# Pairing a minibinder with a sheet edge and its flanking helices

An exposed β-strand poses a double chemical problem: its backbone needs hydrogen-bond partners in the proper register, while the nonpolar side chains around it need covering without burying a stray charge. The target here, a bacterial NAD(P)-binding domain-containing protein, presents such a strand between helices.

Target sequence: MGGQADQAALNIVASMQKQHVKRLIFITSIGIYDEIPGKFGEWNNQMIGESLEPYRQAAATIEASDLDYTILRPAWLTDKNEVDYETTQKGEPFKGTEVSRKSVADYVTNIISNPETDVRASVGLDKPGTNGDKPSFY

Starting minibinder, 66 residues: MRVYKNGKLVPADDDLEELKELLEDIEVGDVYAINLKGRNVIVIPQFDYDYDIEVDEDGNAVPVEV

Computed backbone of the complex, before any changes:
Amino acid sequence: MGGQADQAALNIVASMQKQHVKRLIFITSIGIYDEIPGKFGEWNNQMIGESLEPYRQAAATIEASDLDYTILRPAWLTDKNEVDYETTQKGEPFKGTEVSRKSVADYVTNIISNPETDVRASVGLDKPGTNGDKPSFY
Amino acid sequence: MRVYKNGKLVPADDDLEELKELLEDIEVGDVYAINLKGRNVIVIPQFDYDYDIEVDEDGNAVPVEV
Repeated sequence: MGGQADQAALNIVASMQKQHVKRLIFITSIGIYDEIPGKFGEWNNQMIGESLEPYRQAAATIEASDLDYTILRPAWLTDKNEVDYETTQKGEPFKGTEVSRKSVADYVTNIISNPETDVRASVGLDKPGTNGDKPSFY
Repeated sequence: MRVYKNGKLVPADDDLEELKELLEDIEVGDVYAINLKGRNVIVIPQFDYDYDIEVDEDGNAVPVEV
């Protein structure tokens, strides 16, 4: 999972630049900046930490480009039928453990519709009130 | 609006609710190219495959797996 992400990021950035397509929304995972404090951060690193390194490099490649990027870092996904999320910016500690797929879709649709929103930003998504040592379904 | 998923045109009007429904099912390895009001946006979940971006005769970005 994600073992080719660093090379794929280089390829897509080059391809978008060649075609003059500027807007990229890259949906990755929490943890790529070591932004998760406490026991949840420790648990998340134990679960997926080795898989994150290519995504850290992919994010760095995208951040170094001239693309109008948004990097999106959702918490652990649920299939709950709800839209309920809060955002955190790069440099802020990440909060909750879970967020629904519908919430992620809602956020992405909103920034596509409002093209000045979160340009050249890295945005974490979580459901308020889900702080804990790990997602409820583990 | 025009939506391509992995090189295939997906039916979607200018209805943002249809776009939300498509995006909630997005999976690792998918690449979406969405043209809304003349703006091309590429949406990529975690990468699994290499993609190139092509532009069709109408100016829509199209992801093509390589």

Target residues are always labelled as such, and all others belong to the binder. At the start, the binder's third strand pairs with target Arg23 to Ile27. Its first helix lies along target Arg101 to Ile112, and on the other side its fourth strand meets target Ile12, Ser15 and Gln19.

All structures and all changes in binding described here are computed predictions, not measurements. Each design is compared with the parent sequence, meaning the best one so far.

## The binder helix and the paired strand

Problem: What happens with Leu16 to Ile, Leu23 to Glu, Gln46 to Asn and Asp52 to Asn?

Solution: The design ranks worse. Leu23 covers target Ala105 and Val108, whereas Glu23 turns to target Arg101 and Lys102. The binder shifts, Lys20 loses its salt bridge to target Asp106, and residue 46 loses its backbone hydrogen bond to target Ile27. A charge probably suits the nonpolar patch poorly, though the other mutations may contribute.

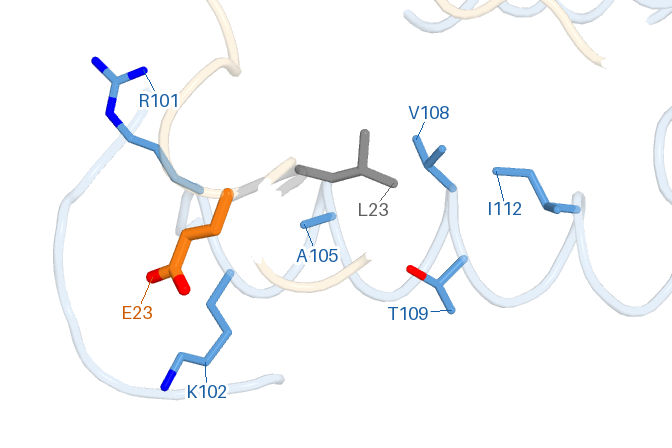
Leu23 to Glu, with the old side chain gray, the new one orange, and target residues including Arg101, Lys102, Ala105 and Val108 blue. Here and below, any dashes link polar atoms that lie close in one sampled model; the discussion ignores those that don't recur across predictions.

Problem: How does Leu23 to Glu fare alongside Ile26 to Glu?

Solution: This pair ranks worse. Leu23's nonpolar contacts and Ile26's backbone hydrogen bond to target Arg101 disappear. Neither glutamate finds a lasting partner, and the binder sits differently, again suggesting that this face is a poor place for a carboxylate.

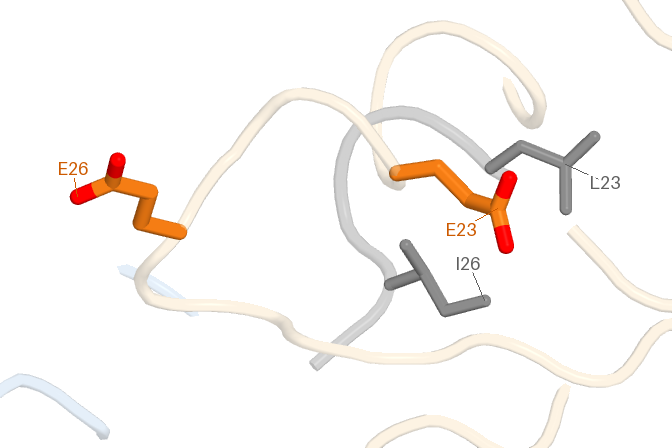
Leu23 to Glu and Ile26 to Glu, with the old binder overlaid on the new pose and no target residue near enough to draw.

Problem: What follows from Leu16 to Met, Arg39 to Lys, Ile42 to Val and Ile53 to Asn?

Solution: The result ranks far worse. Met16 still meets target Thr109, and Val42 preserves the strand pairing. However, Lys39 loses arginine's hydrogen bond to the backbone of target Ile112, and Asn53 gives up both target Ile12 and the backbone hydrogen bond to target Ser15. Either loss could explain why the binder shifts.

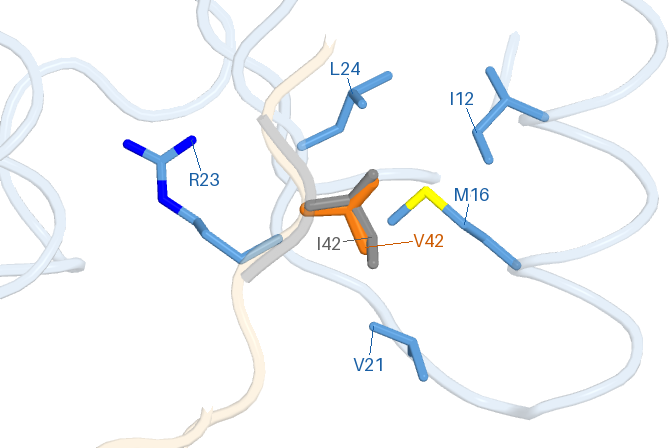
Ile42 to Val among target Ile12, Met16, Val21, Arg23 and Leu24.

Problem: Where do Leu19 to Phe and Ile42 to Leu place the design?

Solution: It ranks worse than the parent sequence. Phe19 rests against target Ile112, which leucine only grazes, but Val41 loses that same residue. Leu42 keeps the backbone pairing while exchanging target Val21 and Leu24 for target Ile12. Both mutations preserve nonpolar character, so the cost may lie in shape.

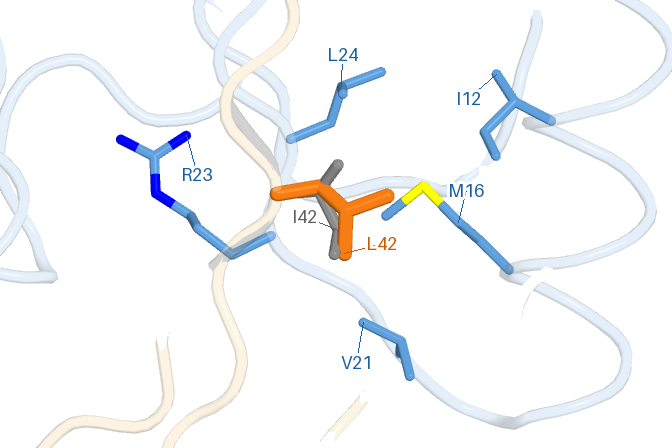
Ile42 to Leu beside target Ile12, Met16, Val21 and Leu24.

## The central loop and the fourth strand

Problem: What is the effect of Leu16 to Tyr, Leu19 to Trp, Pro45 to Glu and Phe47 to Leu?

Solution: The ranking is about the same, so the parent sequence stays. Leu47 retains target Ala8 and Ala9 but lacks phenylalanine's reach to target Ala5, Ile12 and Phe26. Tyr16 keeps target Thr109, Trp19 finds no stable contact, and Glu45 settles against target Ile27. Gains and losses may cancel.

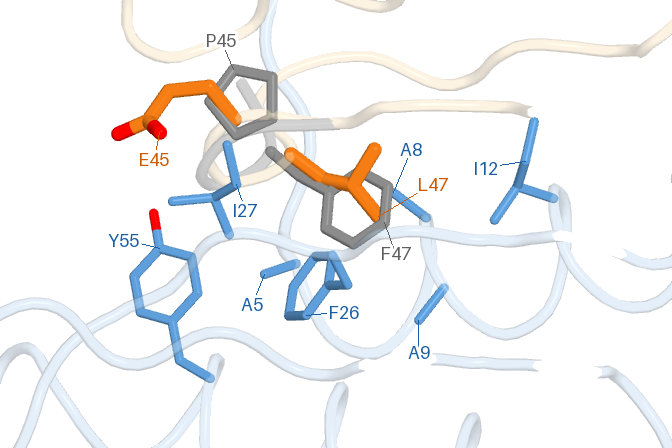
Phe47 to Leu and Pro45 to Glu near target Ala8, Ala9, Phe26 and Ile27.

Problem: How do Ile53 to Thr and Val55 to Leu compare with the parent sequence?

Solution: Together they rank far worse. Thr53 still touches target Ile12, but the backbone hydrogen bond to target Ser15 passes from residue 53 to Leu55, and the binder moves. This suggests that the fourth strand slips when a smaller, more polar residue at 53 is combined with a larger one at 55.

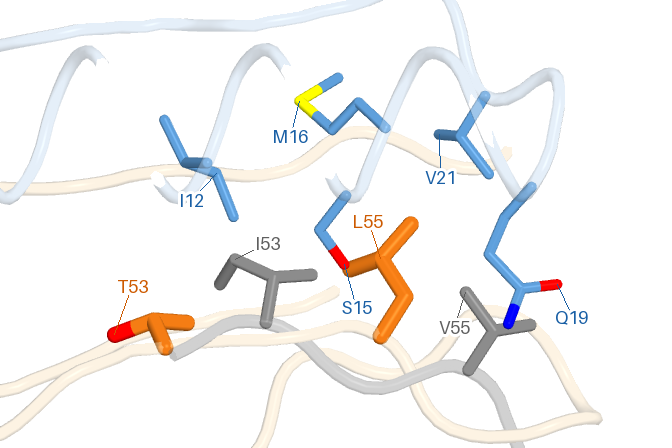
Ile53 to Thr and Val55 to Leu by target Ile12, Ser15, Gln19 and Val21, with the old binder overlaid on the new pose.

Problem: What comes of Leu23 to Val, Arg39 to Met, Ile42 to Val and Ile53 to Thr?

Solution: This design ranks far worse. Its placement is too uncertain for new contacts to be read. Trimming nonpolar side chains across the interface while removing arginine's hydrogen-bonding group plausibly leaves too little to locate the binder.

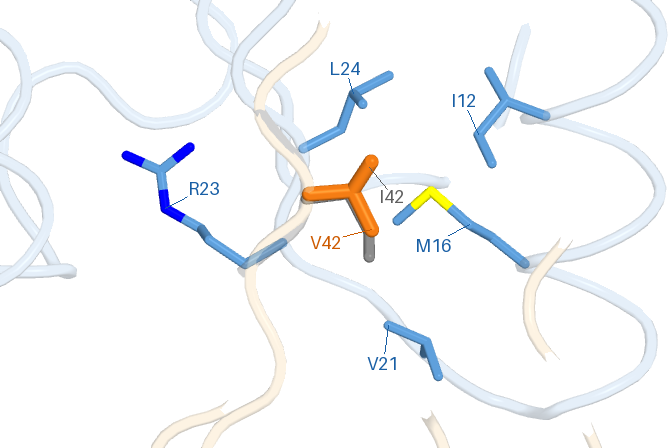
Ile42 to Val with target Ile12, Met16, Val21 and Leu24.

Problem: How does the ranking respond to Pro45 to Asn and Gln46 to Tyr?

Solution: The design ranks better, and both mutations enter the parent sequence. Asn45 lies against target Ile27, which proline hardly reaches. Tyr46 keeps glutamine's backbone hydrogen bond to target Ile27 and its contact with target Tyr55, and adds target Ala5, Phe26, Pro54 and Ala58. The broad ring may help, as may removing proline from a strand, but the two effects cannot be separated here.

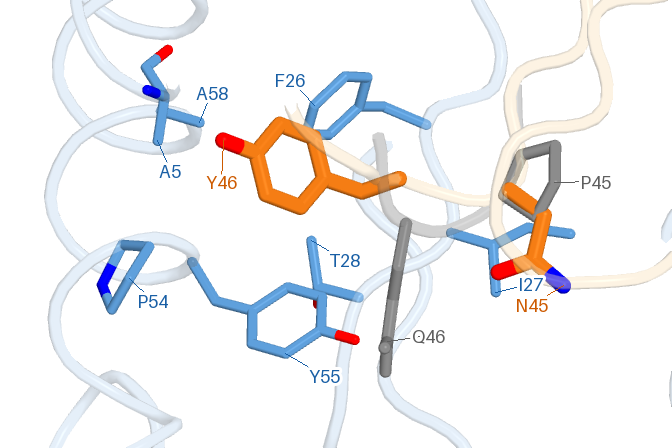
Gln46 to Tyr and Pro45 to Asn among target Phe26, Ile27, Pro54, Tyr55 and Ala58.

## The sheet edge and the neighbouring helices

Problem: What do Ile42 to Asp and Asp52 to Met do?

Solution: They leave the design ranking worse. Asp42 loses the backbone hydrogen bonds to target Arg23 and Ile25, along with isoleucine's contacts with target Met16, Val21 and Leu24. Met52 comes closer to target Ser15. The likely cost is a charge that resists burial and disrupts the pairing.

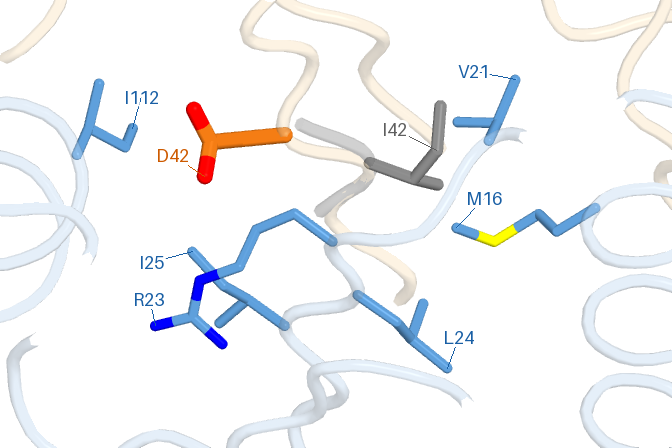
Ile42 to Asp near target Met16, Arg23, Ile25 and Ile112.

Problem: How does a design with Leu23 to Met and Val43 to Leu rank?

Solution: It ranks about level and is not kept. Met23 covers target Ala105 and Val108 as leucine does. Leu43 retains target Ile25 and Val108 and also reaches target Ile27. Modest nonpolar changes appear tolerable here, at least as a pair.

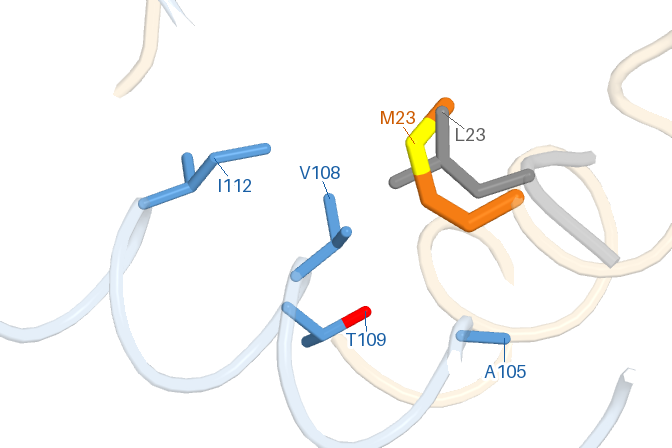
Leu23 to Met against target Ala105, Val108, Thr109 and Ile112.

Problem: What results from Lys20 to Val, Glu24 to Tyr, Arg39 to Tyr and Ile53 to His?

Solution: The combination ranks far worse. Val20 cannot form the salt bridge to target Asp106, and Tyr39 hydrogen-bonds to target Glu116 instead of the backbone of target Ile112. His53 leaves target Ile12, Ser15 and Met16 as the binder shifts, although Tyr24 keeps glutamate's neighbours. With both flanks disturbed, no single mutation can be blamed.

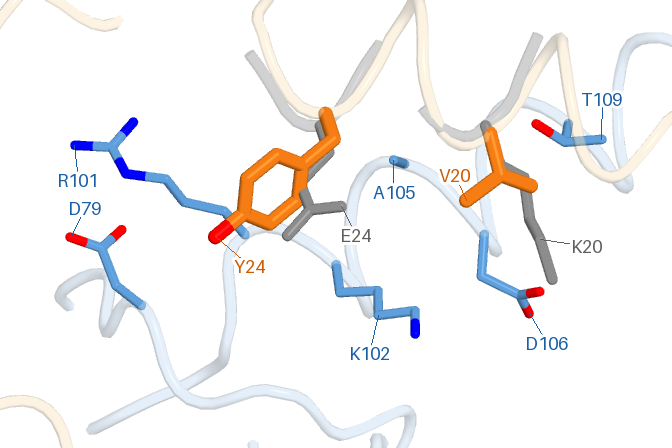
Lys20 to Val and Glu24 to Tyr beside target Arg101, Lys102, Asp106 and Thr109.

Problem: Where do Leu16 to Phe, Glu24 to Asp, Ile42 to Ser and Asp48 to Met lead?

Solution: The design ranks about the same, and the parent sequence stands. Ser42 gives up isoleucine's nonpolar contacts but, unlike aspartate, keeps the strand paired. Meanwhile Phe16 adds target Ser113, Asp24 forms a salt bridge with target Lys102, and Met48 moves to target Ser51, Pro54 and Tyr55. These gains may offset the smaller side chain at 42.

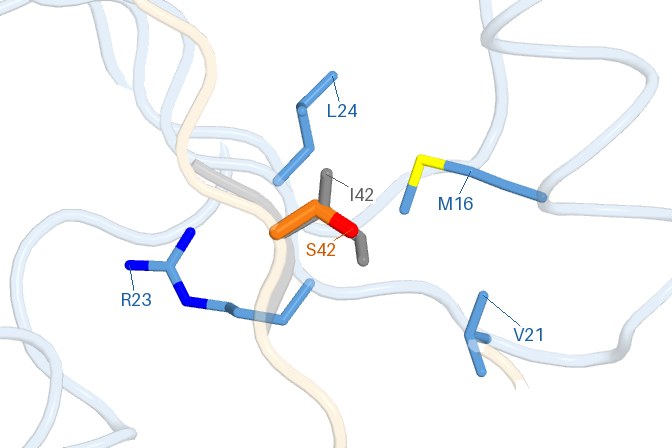
Ile42 to Ser with target Met16, Val21, Arg23 and Leu24.

## The loop and the outer strands

Problem: What is the outcome of Leu19 to Phe with Tyr46 to Glu?

Solution: This design ranks better and becomes the parent sequence. Phe19 takes over leucine's contact with target Ile112. Glu46 sheds most of tyrosine's contacts but keeps target Tyr55 and the backbone bond to target Ile27, while Phe47 gains target Ala5 and Ala9. Removing one ring may make room for its neighbour, but the contacts do not clearly explain the gain.

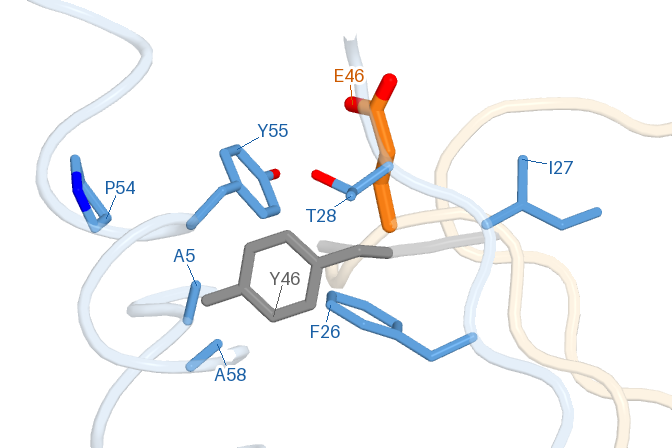
Tyr46 to Glu near target Ala5, Phe26, Ile27 and Tyr55.

Problem: How do Ile26 to Leu, Asn45 to Ala, Glu46 to Met and Val55 to Ile fare?

Solution: The set ranks worse. Ala45 only brushes target Ile27, where asparagine sits closely. Yet Leu26 gains target Ile27 and a backbone bond to target Arg101, Met46 adds target Thr28, and Ile55 keeps target Gln19. The contacts offer no clear cause.

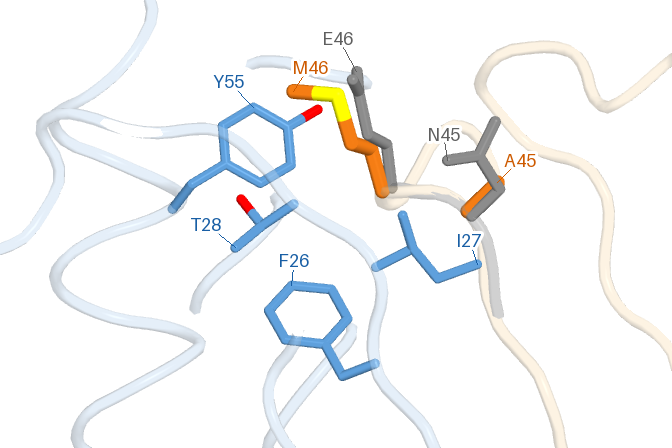
Glu46 to Met and Asn45 to Ala beside target Phe26, Ile27, Thr28 and Tyr55.

Problem: What about Glu46 to Asn with Val55 to Ile?

Solution: The ranking hardly moves, and neither mutation is kept. Asn46 preserves the backbone bond to target Ile27 and adds a hydrogen bond to target Thr28, while Ile55 meets target Gln19 as valine does. A negative charge at 46 therefore seems dispensable.

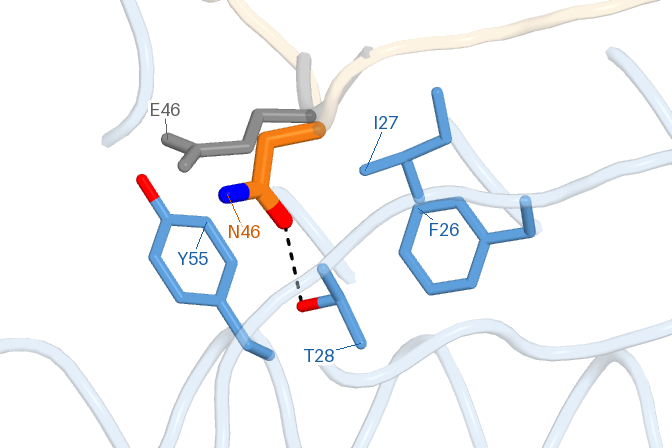
Glu46 to Asn with target Phe26, Ile27, Thr28 and Tyr55.

Problem: What happens with Lys37 to Asp, Asp48 to Glu, Asp52 to Val and Val55 to Ile?

Solution: The design ranks better, and all four mutations carry forward. Val52 rests on target Ser15, which aspartate scarcely meets, and Ile55 stays against target Gln19. Residue 37 has no lasting contact before or after, and Glu48 only skims target Gln4. Valine's preference for β-strands may steady the fourth strand, though its contribution is not isolated.

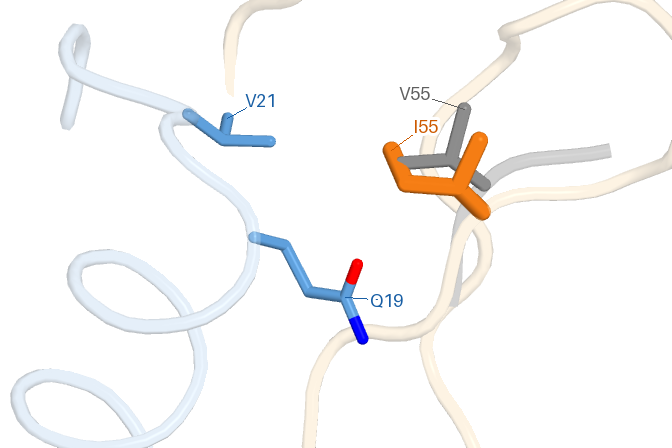
Val55 to Ile beside target Gln19 and Val21.

Problem: How does Val43 to Leu rank when paired with Ala61 to Arg?

Solution: It ranks far worse and is discarded. Leu43 again adds target Ile27. Ala61 lies near target Val21, but Arg61 forms a salt bridge with target Asp79, and the binder shifts, separating Val41 from target Ile112 and Ile42 from target Val21. Since Leu43 is tolerated alongside Met23, arginine is the likelier cause, though the backgrounds differ.

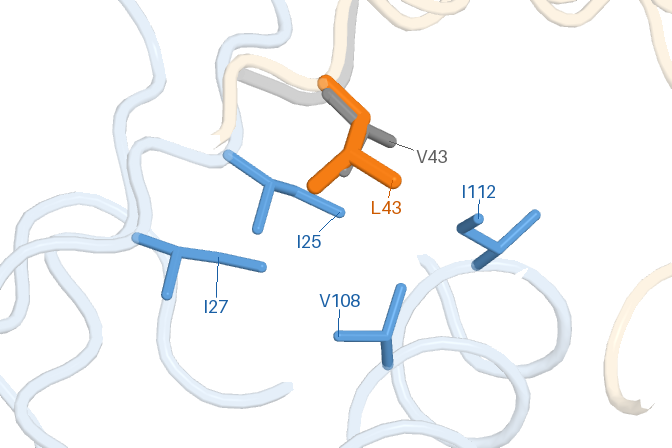
Val43 to Leu among target Ile25, Ile27, Val108 and Ile112.

## The whole interface

The best design carries Leu19 to Phe, Lys37 to Asp, Pro45 to Asn, Gln46 to Glu, Asp48 to Glu, Asp52 to Val and Val55 to Ile. It ranks far better than the start, and its interface is predicted with confidence.

Final sequence: MRVYKNGKLVPADDDLEEFKELLEDIEVGDVYAINLDGRNVIVINEFEYDYVIEIDEDGNAVPVEV

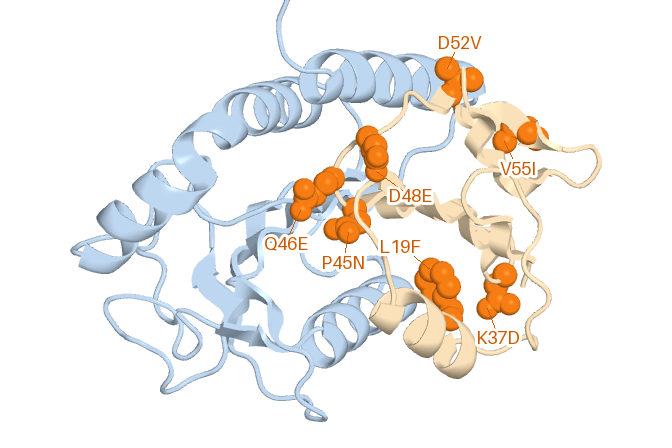
The final complex, with the target pale blue, the binder pale orange and side chains that differ from the start as orange spheres.

The predictions favor a binder that extends the target's sheet, with the backbone of residues 42, 44 and 46 bonded to target Arg23, Ile25 and Ile27. Valines and isoleucines at 41 to 44 cover the surrounding nonpolar surface. Position 46 accepts varied side chains, and Asn45 and Val52 each arrive in improved designs, though with other mutations.

On one flank, the favored helix places leucine or methionine at 23 over target Ala105 and Val108, Lys20 by target Asp106, and a nonpolar residue at 19 by target Ile112. On the other, Phe47 covers target Ala5, Ala8 and Ala9, and Ile53 sits against target Ile12 and Met16. Every design with a more polar residue at 53 ranks far worse, although none changes it alone. Arg39 is prudent to keep, but its replacements always coincide with losing Ile53.

The predictions disfavor carboxylates at 23 and 42, polar residues at 53, and probably arginine at 61. A new contact, even a salt bridge, appears to be worth little if it draws the binder out of its seat along the sheet edge.